Side-chain substitutions in a minibinder against a DUF4142 protein

The surface covered by this binder belongs to a DUF4142 domain-containing protein from Paraburkholderia fungorum. It combines a helical face, where nonpolar side chains lie among charged ones, with a neighbouring loop. The starting binder was a three-helix protein of 81 residues. Both the structures and the effects on binding described here came from computation, not from experiment.

Target sequence: MSSATEIDSGKLAMSNSKDDDGRSFARQMIDDHARLSSELKAALPSTVKVPENSPDRAVLESHCPLKGKQFDEAYIAKVGLQGRKEALAAFQREAADGQVPQIREAAAKALPTIQHHYQMVQDLARKKRVSE

Starting binder: SIIDIIEELLVRLKKKFTKRYKKVTEDDEEEKVEKKEEIIEELIEEVMEEVEEEMGEDINESDLKILKGLLRFLLLFIVFA

Structure prediction before any mutation:
Amino acid sequence: MSSATEIDSGKLAMSNSKDDDGRSFARQMIDDHARLSSELKAALPSTVKVPENSPDRAVLESHCPLKGKQFDEAYIAKVGLQGRKEALAAFQREAADGQVPQIREAAAKALPTIQHHYQMVQDLARKKRVSE
Amino acid sequence: SIIDIIEELLVRLKKKFTKRYKKVTEDDEEEKVEKKEEIIEELIEEVMEEVEEEMGEDINESDLKILKGLLRFLLLFIVFA
Repeated sequence: MSSATEIDSGKLAMSNSKDDDGRSFARQMIDDHARLSSELKAALPSTVKVPENSPDRAVLESHCPLKGKQFDEAYIAKVGLQGRKEALAAFQREAADGQVPQIREAAAKALPTIQHHYQMVQDLARKKRVSE
Repeated sequence: SIIDIIEELLVRLKKKFTKRYKKVTEDDEEEKVEKKEEIIEELIEEVMEEVEEEMGEDINESDLKILKGLLRFLLLFIVFA
């Protein structure tokens, strides 16, 4: 799951969900994405503007007309569990195999936050009895 | 400036990625990280060829390698983080 997709999905989750745990997870993802974006910009030569992208949200909206609890379960499974697992794997590969040293370091610095998100959504999924 | 070029290329890459990824997921809803990374690599190669054609003599191989690595990582960040 991309950080831009997580922010957009978080807004949608808050409008479609009455569950405080789901809203808390979405808020944490929004806050951490803002922090990761700030850290990335600090590691780059000044003021690169990073455009938002939400490919996972586009897929979810295309294939999930559900609302309420059923949407929350799809969100947790696709955006949360699968998306965070995918993000972790991709950043681990960049940190190990990236060609440019400063960029490898940037990827490595993002790993703890991505791992934390994955653990948070795993805990949420167990609480809600949601699986991939 | 080089920052303006990077931002323009990122917007181009984001549009292309979203378009290709939607097509892929319409055909196979279970495809995940491998397809995203494959699309990223393909798009970066395409854009770097465009950069070489547009800038030719004005950019050396060392700068192209750094630009490629930076664009690849920023697109990876947009897509996954």

Each mutant was made from the best design so far, called the working design, and compared with it. Target residues are labelled as such, and all others belong to the binder.

1. Lys14Ile and Phe80Ser were tried together. Lys14, in helix 1, had rested on target Pro51 and Asn53; Phe80, in helix 3, had covered target Glu86, Ala87, Ala90 and Phe91, its backbone hydrogen-bonded to target Arg84. Predicted binding was reduced. The mutant could not be placed reliably on the target. Loss of the large ring was a plausible cause, though the two substitutions were not separated.

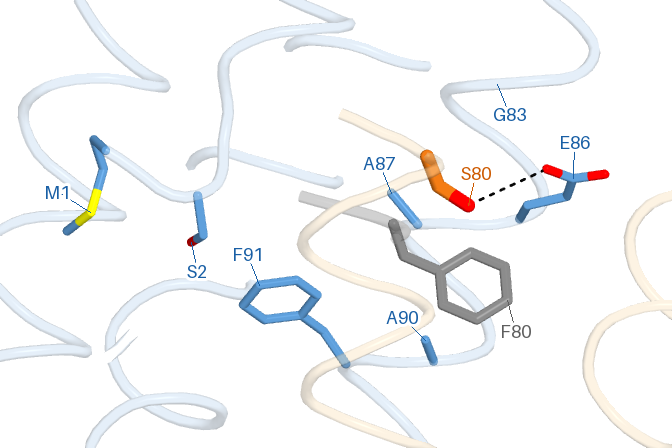
Phe80Ser near target Glu86, Ala87, Ala90 and Phe91, with the old side chain gray, the new one orange and target residues blue. These views use one predicted model apiece and draw its polar contacts as dashes; the description keeps to bonds found in a majority of the models.

2. Lys32Ala removed a loop charge close to the like-charged target Lys78, while Leu76Trp enlarged a helix 3 residue that had grazed target Ala90, Phe91 and Glu94. The pair was expected to hurt binding. No dependable binding arrangement emerged; tryptophan may have been too bulky for the space.

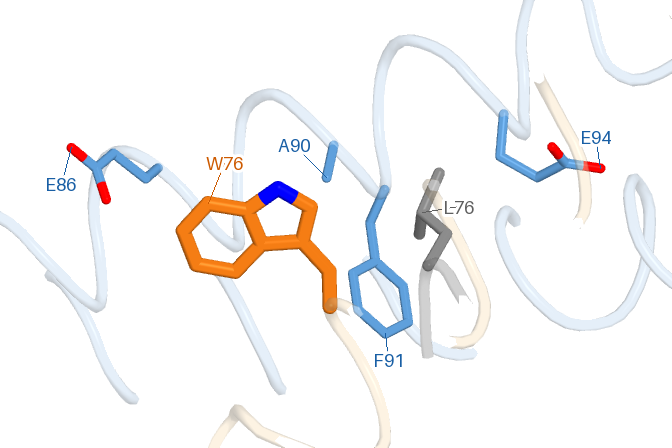
Leu76Trp beside target Ala90, Phe91 and Glu94.

3. Lys14Tyr replaced the lysine lying on target Pro51 and Asn53, and Arg72Tyr replaced the helix 3 arginine salt-bridged to target Glu94. This mutant was a poorer predicted binder. Its placement was uncertain, but tyrosine cannot supply the positive charge for that bridge, which may have contributed.

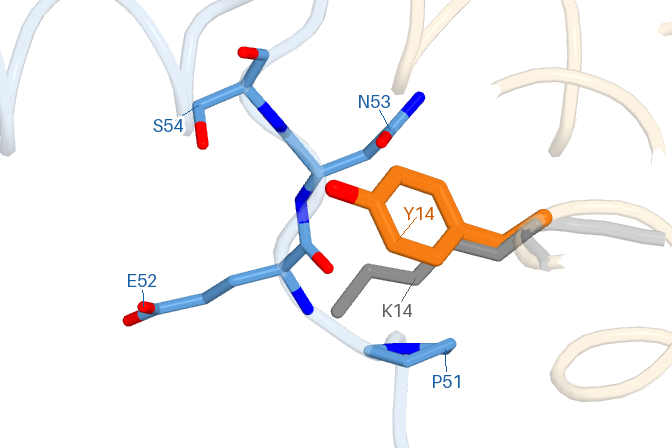
Lys14Tyr, overlaid on the working design's pose, near target Pro51 and Asn53.

4. Arg72Lys shortened the partner of target Glu94, and Leu74Phe changed a helix 3 residue seated on target Leu40. Predicted binding was essentially unchanged, and the starting design was retained. Lys72 only brushed target Glu94, and Phe74 lay against target Pro51. The Ala81 backbone gained a hydrogen bond to target His33, while helix 1 lost contacts with target Pro55, Asp56 and Val59, so gains and losses perhaps cancelled.

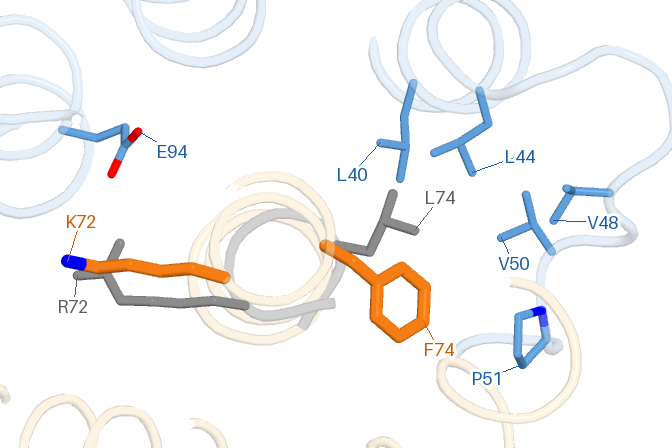
Leu74Phe and Arg72Lys with target Leu40, Pro51 and Glu94.

5. Phe73Tyr and Phe77Leu altered neighbouring rings on helix 3. Both had touched target Leu40 and Phe91, with Phe73 also reaching target Glu94, Ile103, Ala106 and Ala107, and Phe77 reaching target Leu36, Ser37 and Val50. The substitutions were predicted to weaken binding. The complex was poorly defined. An added hydroxyl, a smaller side chain or both probably fitted this largely nonpolar patch less well.

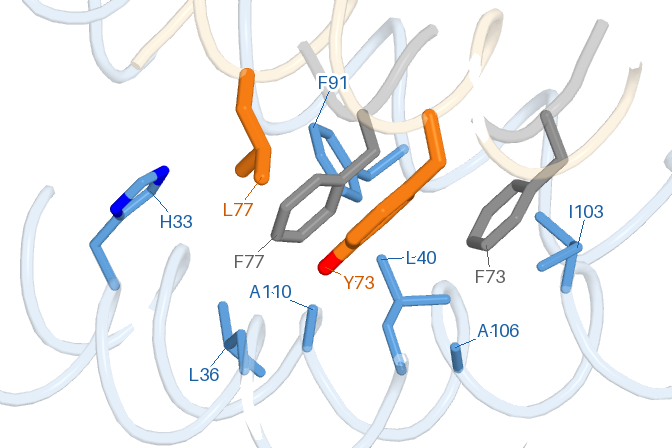
Phe73Tyr and Phe77Leu among target Leu36, Leu40, Phe91 and Ile103.

6. Phe17Ser removed a helix 1 ring from target Pro55, and Lys32Tyr replaced the lysine near target Lys78. Together they were predicted to impair binding. With no trustworthy placement to inspect, the loss of ring-on-proline packing was only a possible explanation.

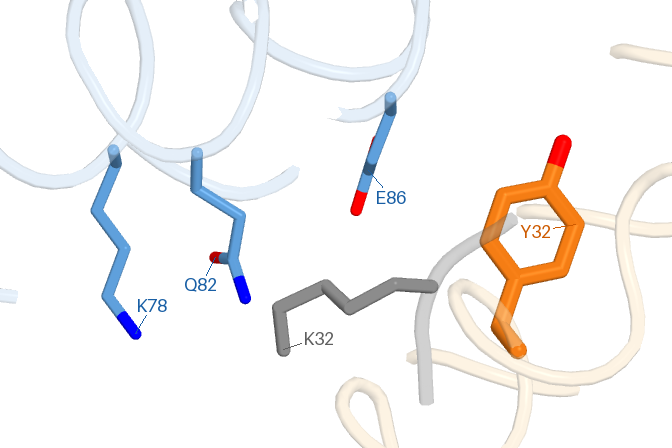
Lys32Tyr, overlaid on the working design's pose, near target Lys78, Gln82 and Glu86.

7. Val33Leu lengthened a helix 2 residue resting on target Glu86, and Val79Ile enlarged a helix 3 residue with no consistent target contact. Predicted binding was improved, and this mutant became the working design. Leu33 stayed on target Glu86, Ile79 skimmed target Ser2, and the Ala81 backbone gained a hydrogen bond to target His33. Tyr21 lost its hydrogen bond to target Asp56, and both it and Thr25 left target Val59. The larger side chains may have favored a somewhat different seating, but neither could be credited alone.

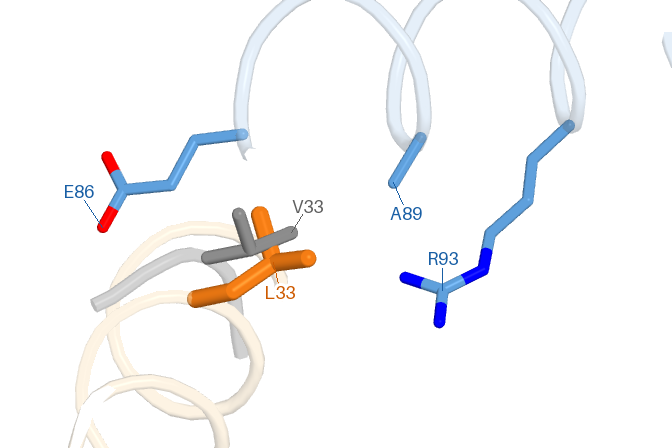
Val33Leu beside target Glu86, Ala89 and Arg93.

8. Lys32Ser changed a residue now in light contact with target Gln82 and Glu86, and Ile78Ser changed a helix 3 residue lying on target Val50 and Pro51. Predicted binding stayed about the same, so neither was kept. The binder shifted, with Ser78 touching target Pro51 and hydrogen-bonding through its backbone to target Asn53. That bond and new packing by Leu70 and Phe77 may have offset contacts lost by Ile3, Leu74 and Leu76.

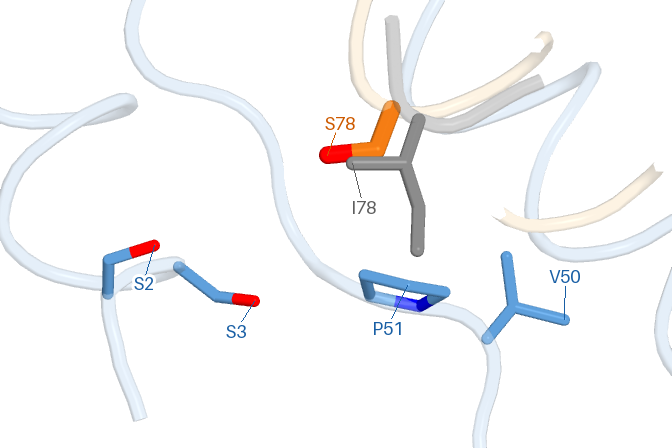
Ile78Ser next to target Val50 and Pro51.

9. Phe73Met and Phe80Leu exchanged rings for nonaromatic hydrophobic side chains. Phe73 had sat on target Phe91, Ile103, Ala106 and Ala107, and Phe80 on target Glu86, Ala87 and Ala90. Predicted binding was greatly reduced. No convincing complex was found, suggesting that at one or both sites hydrophobicity could not stand in for a broad, flat ring.

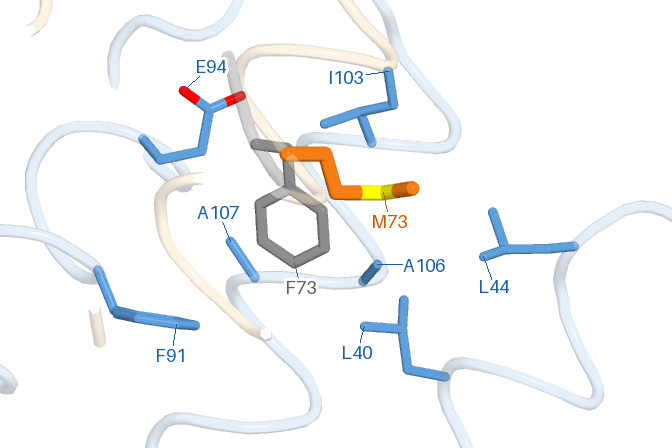
Phe73Met, overlaid on the working design's pose, among target Phe91, Ile103, Ala106 and Ala107.

10. Glu7Gln neutralized a helix 1 residue lying against target Lys49, and Leu70Gly removed a helix 3 side chain that had grazed target Leu44 and Ile103. The result was a much poorer predicted binder. Its position was unresolved. Glycine may have destabilized the helix, and glutamine may have given up a useful charge attraction.

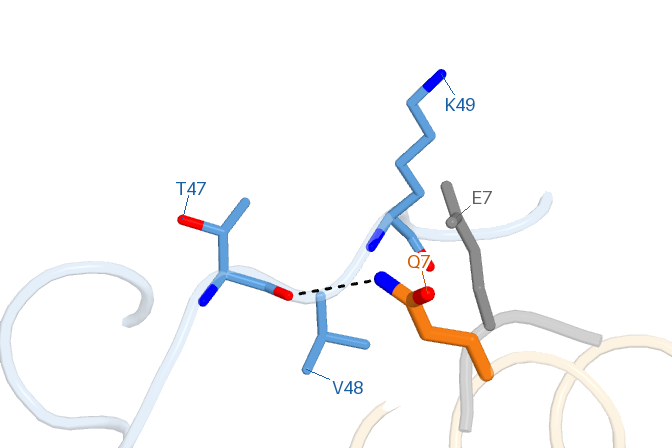
Glu7Gln near target Thr47, Val48 and Lys49.

11. Phe77Asn was combined with Ala81Lys at the binder's C terminus. Phe77 had contacted target His33, Leu36, Ser37, Leu40 and Phe91; Ala81 had touched target Phe91 and hydrogen-bonded through its backbone to target His33. The pair was expected to hurt binding badly. The mutant had no reliable placement, plausibly because burying polar or charged groups against nonpolar surface is costly.

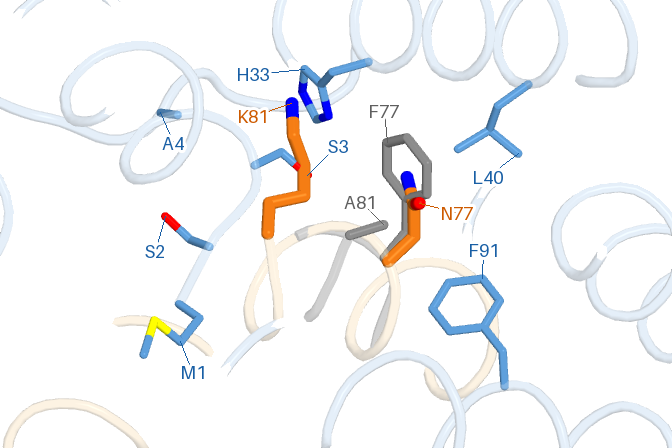
Ala81Lys and Phe77Asn, overlaid on the working design's pose, near target His33, Leu40 and Phe91.

12. Lys14Ile was paired with Glu29Val. Lys14 had only brushed target Asn53, and Glu29, in a loop, had no lasting target contact. The substitutions were predicted to weaken binding sharply. The binding arrangement became uncertain, and the sparse original contacts did not explain why.

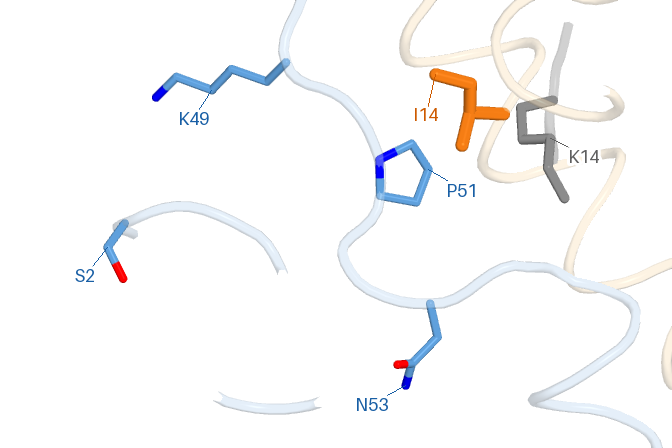
Lys14Ile with target Lys49, Pro51 and Asn53.

13. Gly69Thr added a side chain where helix 3 had just reached target Val100 and Ile103, and Arg72Lys altered the salt-bridge partner of target Glu94. Predicted binding was strongly reduced. No well-defined complex resulted. Since Arg72Lys had been tolerated in mutant 4, crowding by the branched threonine seemed the likelier cause, although the backgrounds differed.

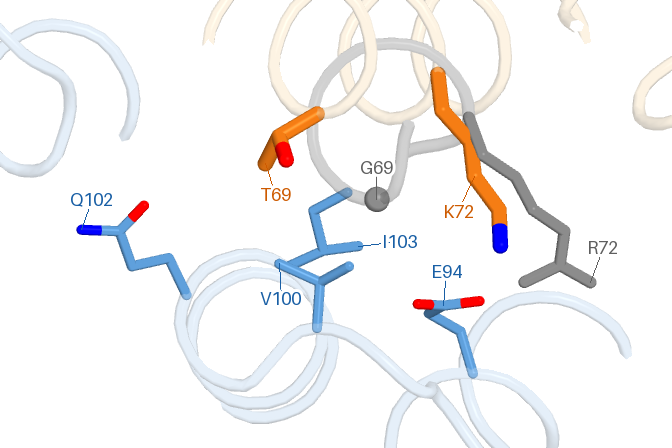
Gly69Thr and Arg72Lys near target Glu94, Val100 and Ile103.

14. Ile3Tyr and Ala81Leu changed opposite ends of the chain. Ile3 had lain on target Pro45, Thr47 and Val48, and Ala81 on target Phe91, with its backbone bonded to target His33. This mutant was a better predicted binder and became the working design. Tyr3 retained target Pro45 and Val48, while Leu81 kept the hydrogen bond and packed against target His33, Phe91 and Ile114. Ile6, Glu31 and Leu70 also gained contacts. Fuller coverage of nonpolar surface by leucine was a reasonable explanation, though tyrosine may have shared in the effect.

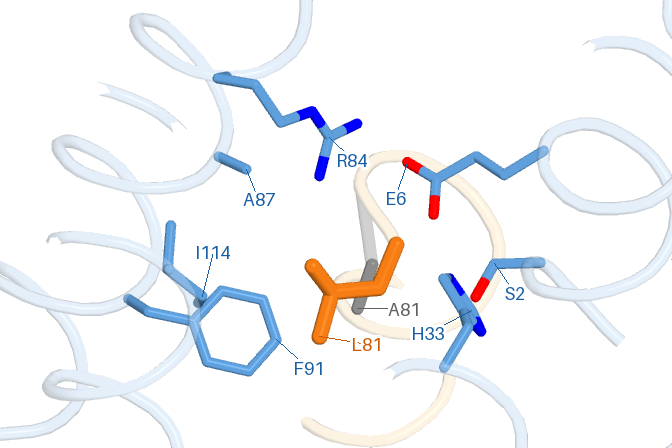
Ala81Leu among target His33, Phe91 and Ile114.

15. Lys14Ile was paired with Glu41Asp. Lys14 had skimmed target Asn53 and Ser54, while Glu41, in helix 2, had no regular partner on the target. The pair was predicted to strengthen binding, and both substitutions entered the working design. Ile14 settled on target Pro51, Asp41 made no consistent contact, and Glu37 gained packing on target Ala90, although Phe77, Ile78 and Leu81 lost some interactions. Isoleucine suits a proline ring, but mutants 1 and 12 also carried it, so any benefit apparently depended on the rest of the sequence.

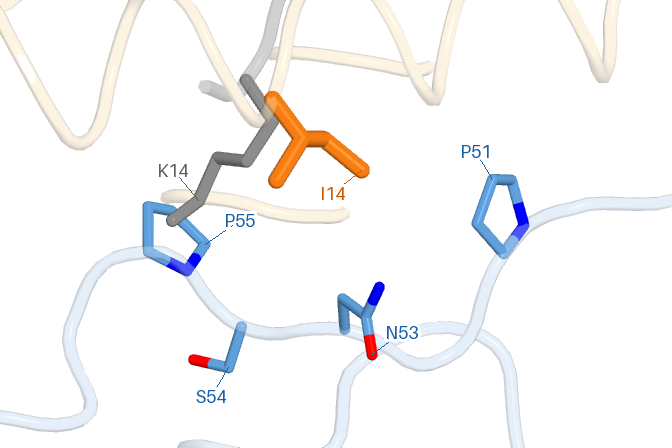
Lys14Ile beside target Pro51, Asn53 and Ser54.

16. Lys32Tyr changed a loop residue by now without stable target contact, and Phe77Thr removed the ring from target Leu36, Ser37 and Leu40. They were predicted to impair binding severely. Tyr32 found no partner, while Thr77 touched target Leu40 and Phe91 but not target Leu36 or Ser37. The small threonine probably left this site underfilled, consistent with mutants 5 and 11.

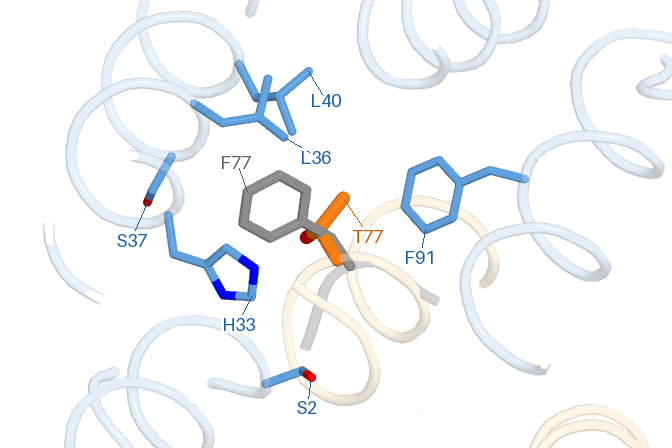
Phe77Thr among target Leu36, Ser37, Leu40 and Phe91.

17. Lys36Asn replaced a helix 2 lysine salt-bridged to target Glu86, and Phe80Tyr added a hydroxyl to the ring on target Glu86, Ala87 and Ala90. Predicted binding was reduced. Tyr80 preserved the old contacts and added target Phe91, whereas Asn36 scarcely reached target Glu86. The lost bridge was the more evident explanation, but a cost from the hydroxyl could not be excluded.

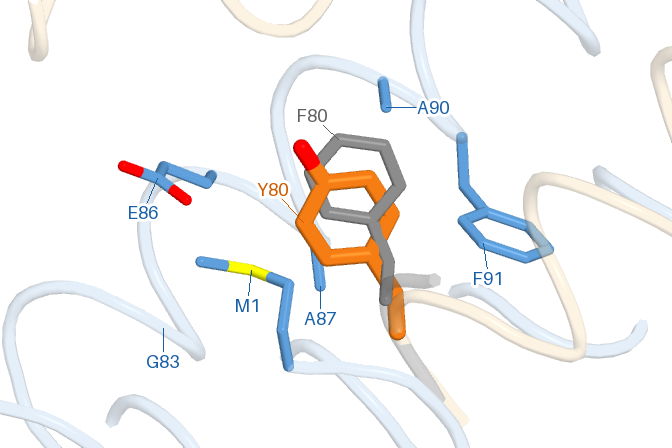
Phe80Tyr against target Glu86, Ala87, Ala90 and Phe91.

18. Tyr3Gln and Phe73Asn replaced rings with amides. Tyr3 had covered target Pro45 and Val48, and Phe73 had covered target Phe91, Ile103, Ala106 and Ala107. This was a far poorer predicted binder. It could not be positioned with confidence. Lost nonpolar packing was the likely reason, in keeping with the other mutants that replaced Phe73.

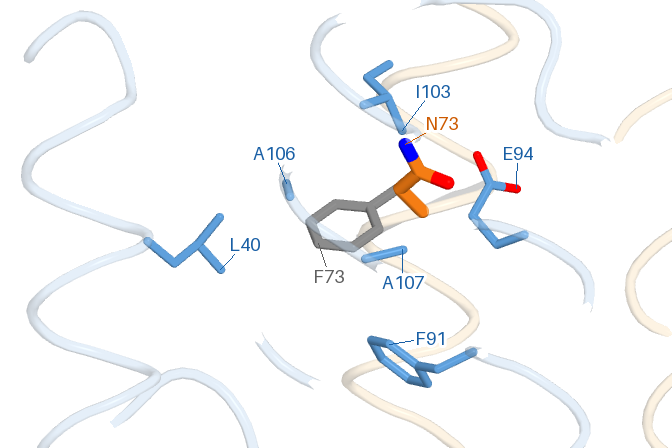
Phe73Asn, overlaid on the working design's pose, near target Phe91, Ile103, Ala106 and Ala107.

19. Leu9Ala in helix 1 and Glu54Lys in helix 2 changed residues that had made no persistent contact with the target. The pair was expected to hurt binding greatly. Neither new residue engaged the target. Leu74 gained target Leu44, but Ile6, Glu7 and Glu37 lost their packing on target Val48, Lys49 and Ala90, respectively. Direct contacts offered no explanation; the binder's own packing or charge balance may have been disturbed.

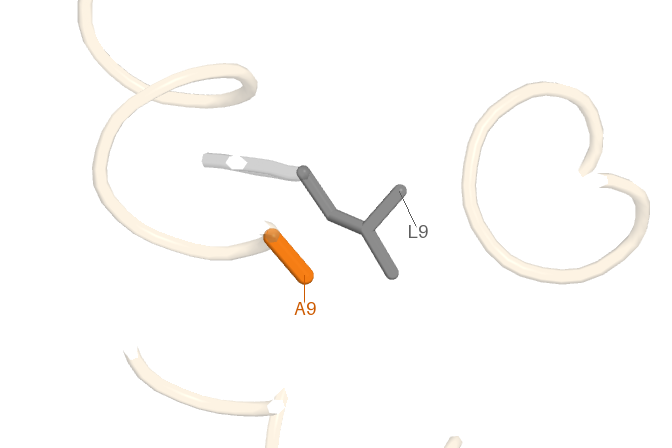
Leu9Ala, with no target residue close enough to be drawn.

The best design overall was mutant 15, a far better predicted binder than the start, with a confidently modelled interface. It carried Ile3Tyr, Lys14Ile, Val33Leu, Glu41Asp, Val79Ile and Ala81Leu.

Final binder: SIYDIIEELLVRLIKKFTKRYKKVTEDDEEEKLEKKEEIIDELIEEVMEEVEEEMGEDINESDLKILKGLLRFLLLFIIFL

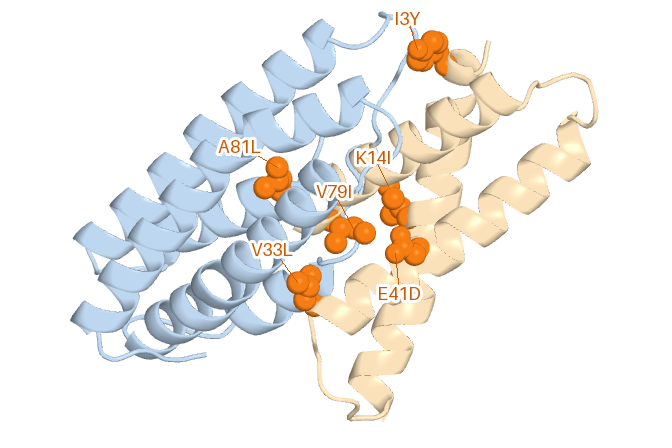
The whole final complex, with the target pale blue, the binder pale orange and side chains that differ from the start as orange spheres.

Against this target, the predictions favored a nonpolar core along helix 3: Phe73 on target Phe91, Ile103, Ala106 and Ala107; Phe77 on target Leu36, Ser37 and Leu40; and Phe80 on target Glu86, Ala87 and Ala90. Leu81 extended the core to target Ile114, and the backbone at positions 80 and 81 hydrogen-bonded to target Arg84 and His33. Along the target loop from Pro45 to Pro51, the favored side chains were largely hydrophobic, as with Tyr3, Ile6, Leu10, Val11 and Ile14. Complementary charges bordered the core, with Lys36, Glu37 and Arg72 meeting target Glu86, Arg93 and Glu94, respectively.

Because substitutions came in pairs, lessons about single positions remain inferences. The predictions most consistently favored keeping phenylalanine at 73, 77 and 80 over smaller or more polar replacements. More tentatively, they favored keeping positive charges at 36 and 72, avoiding extra bulk at 69 and 76 and glycine at 70, and taking care even with residues that do not touch the target.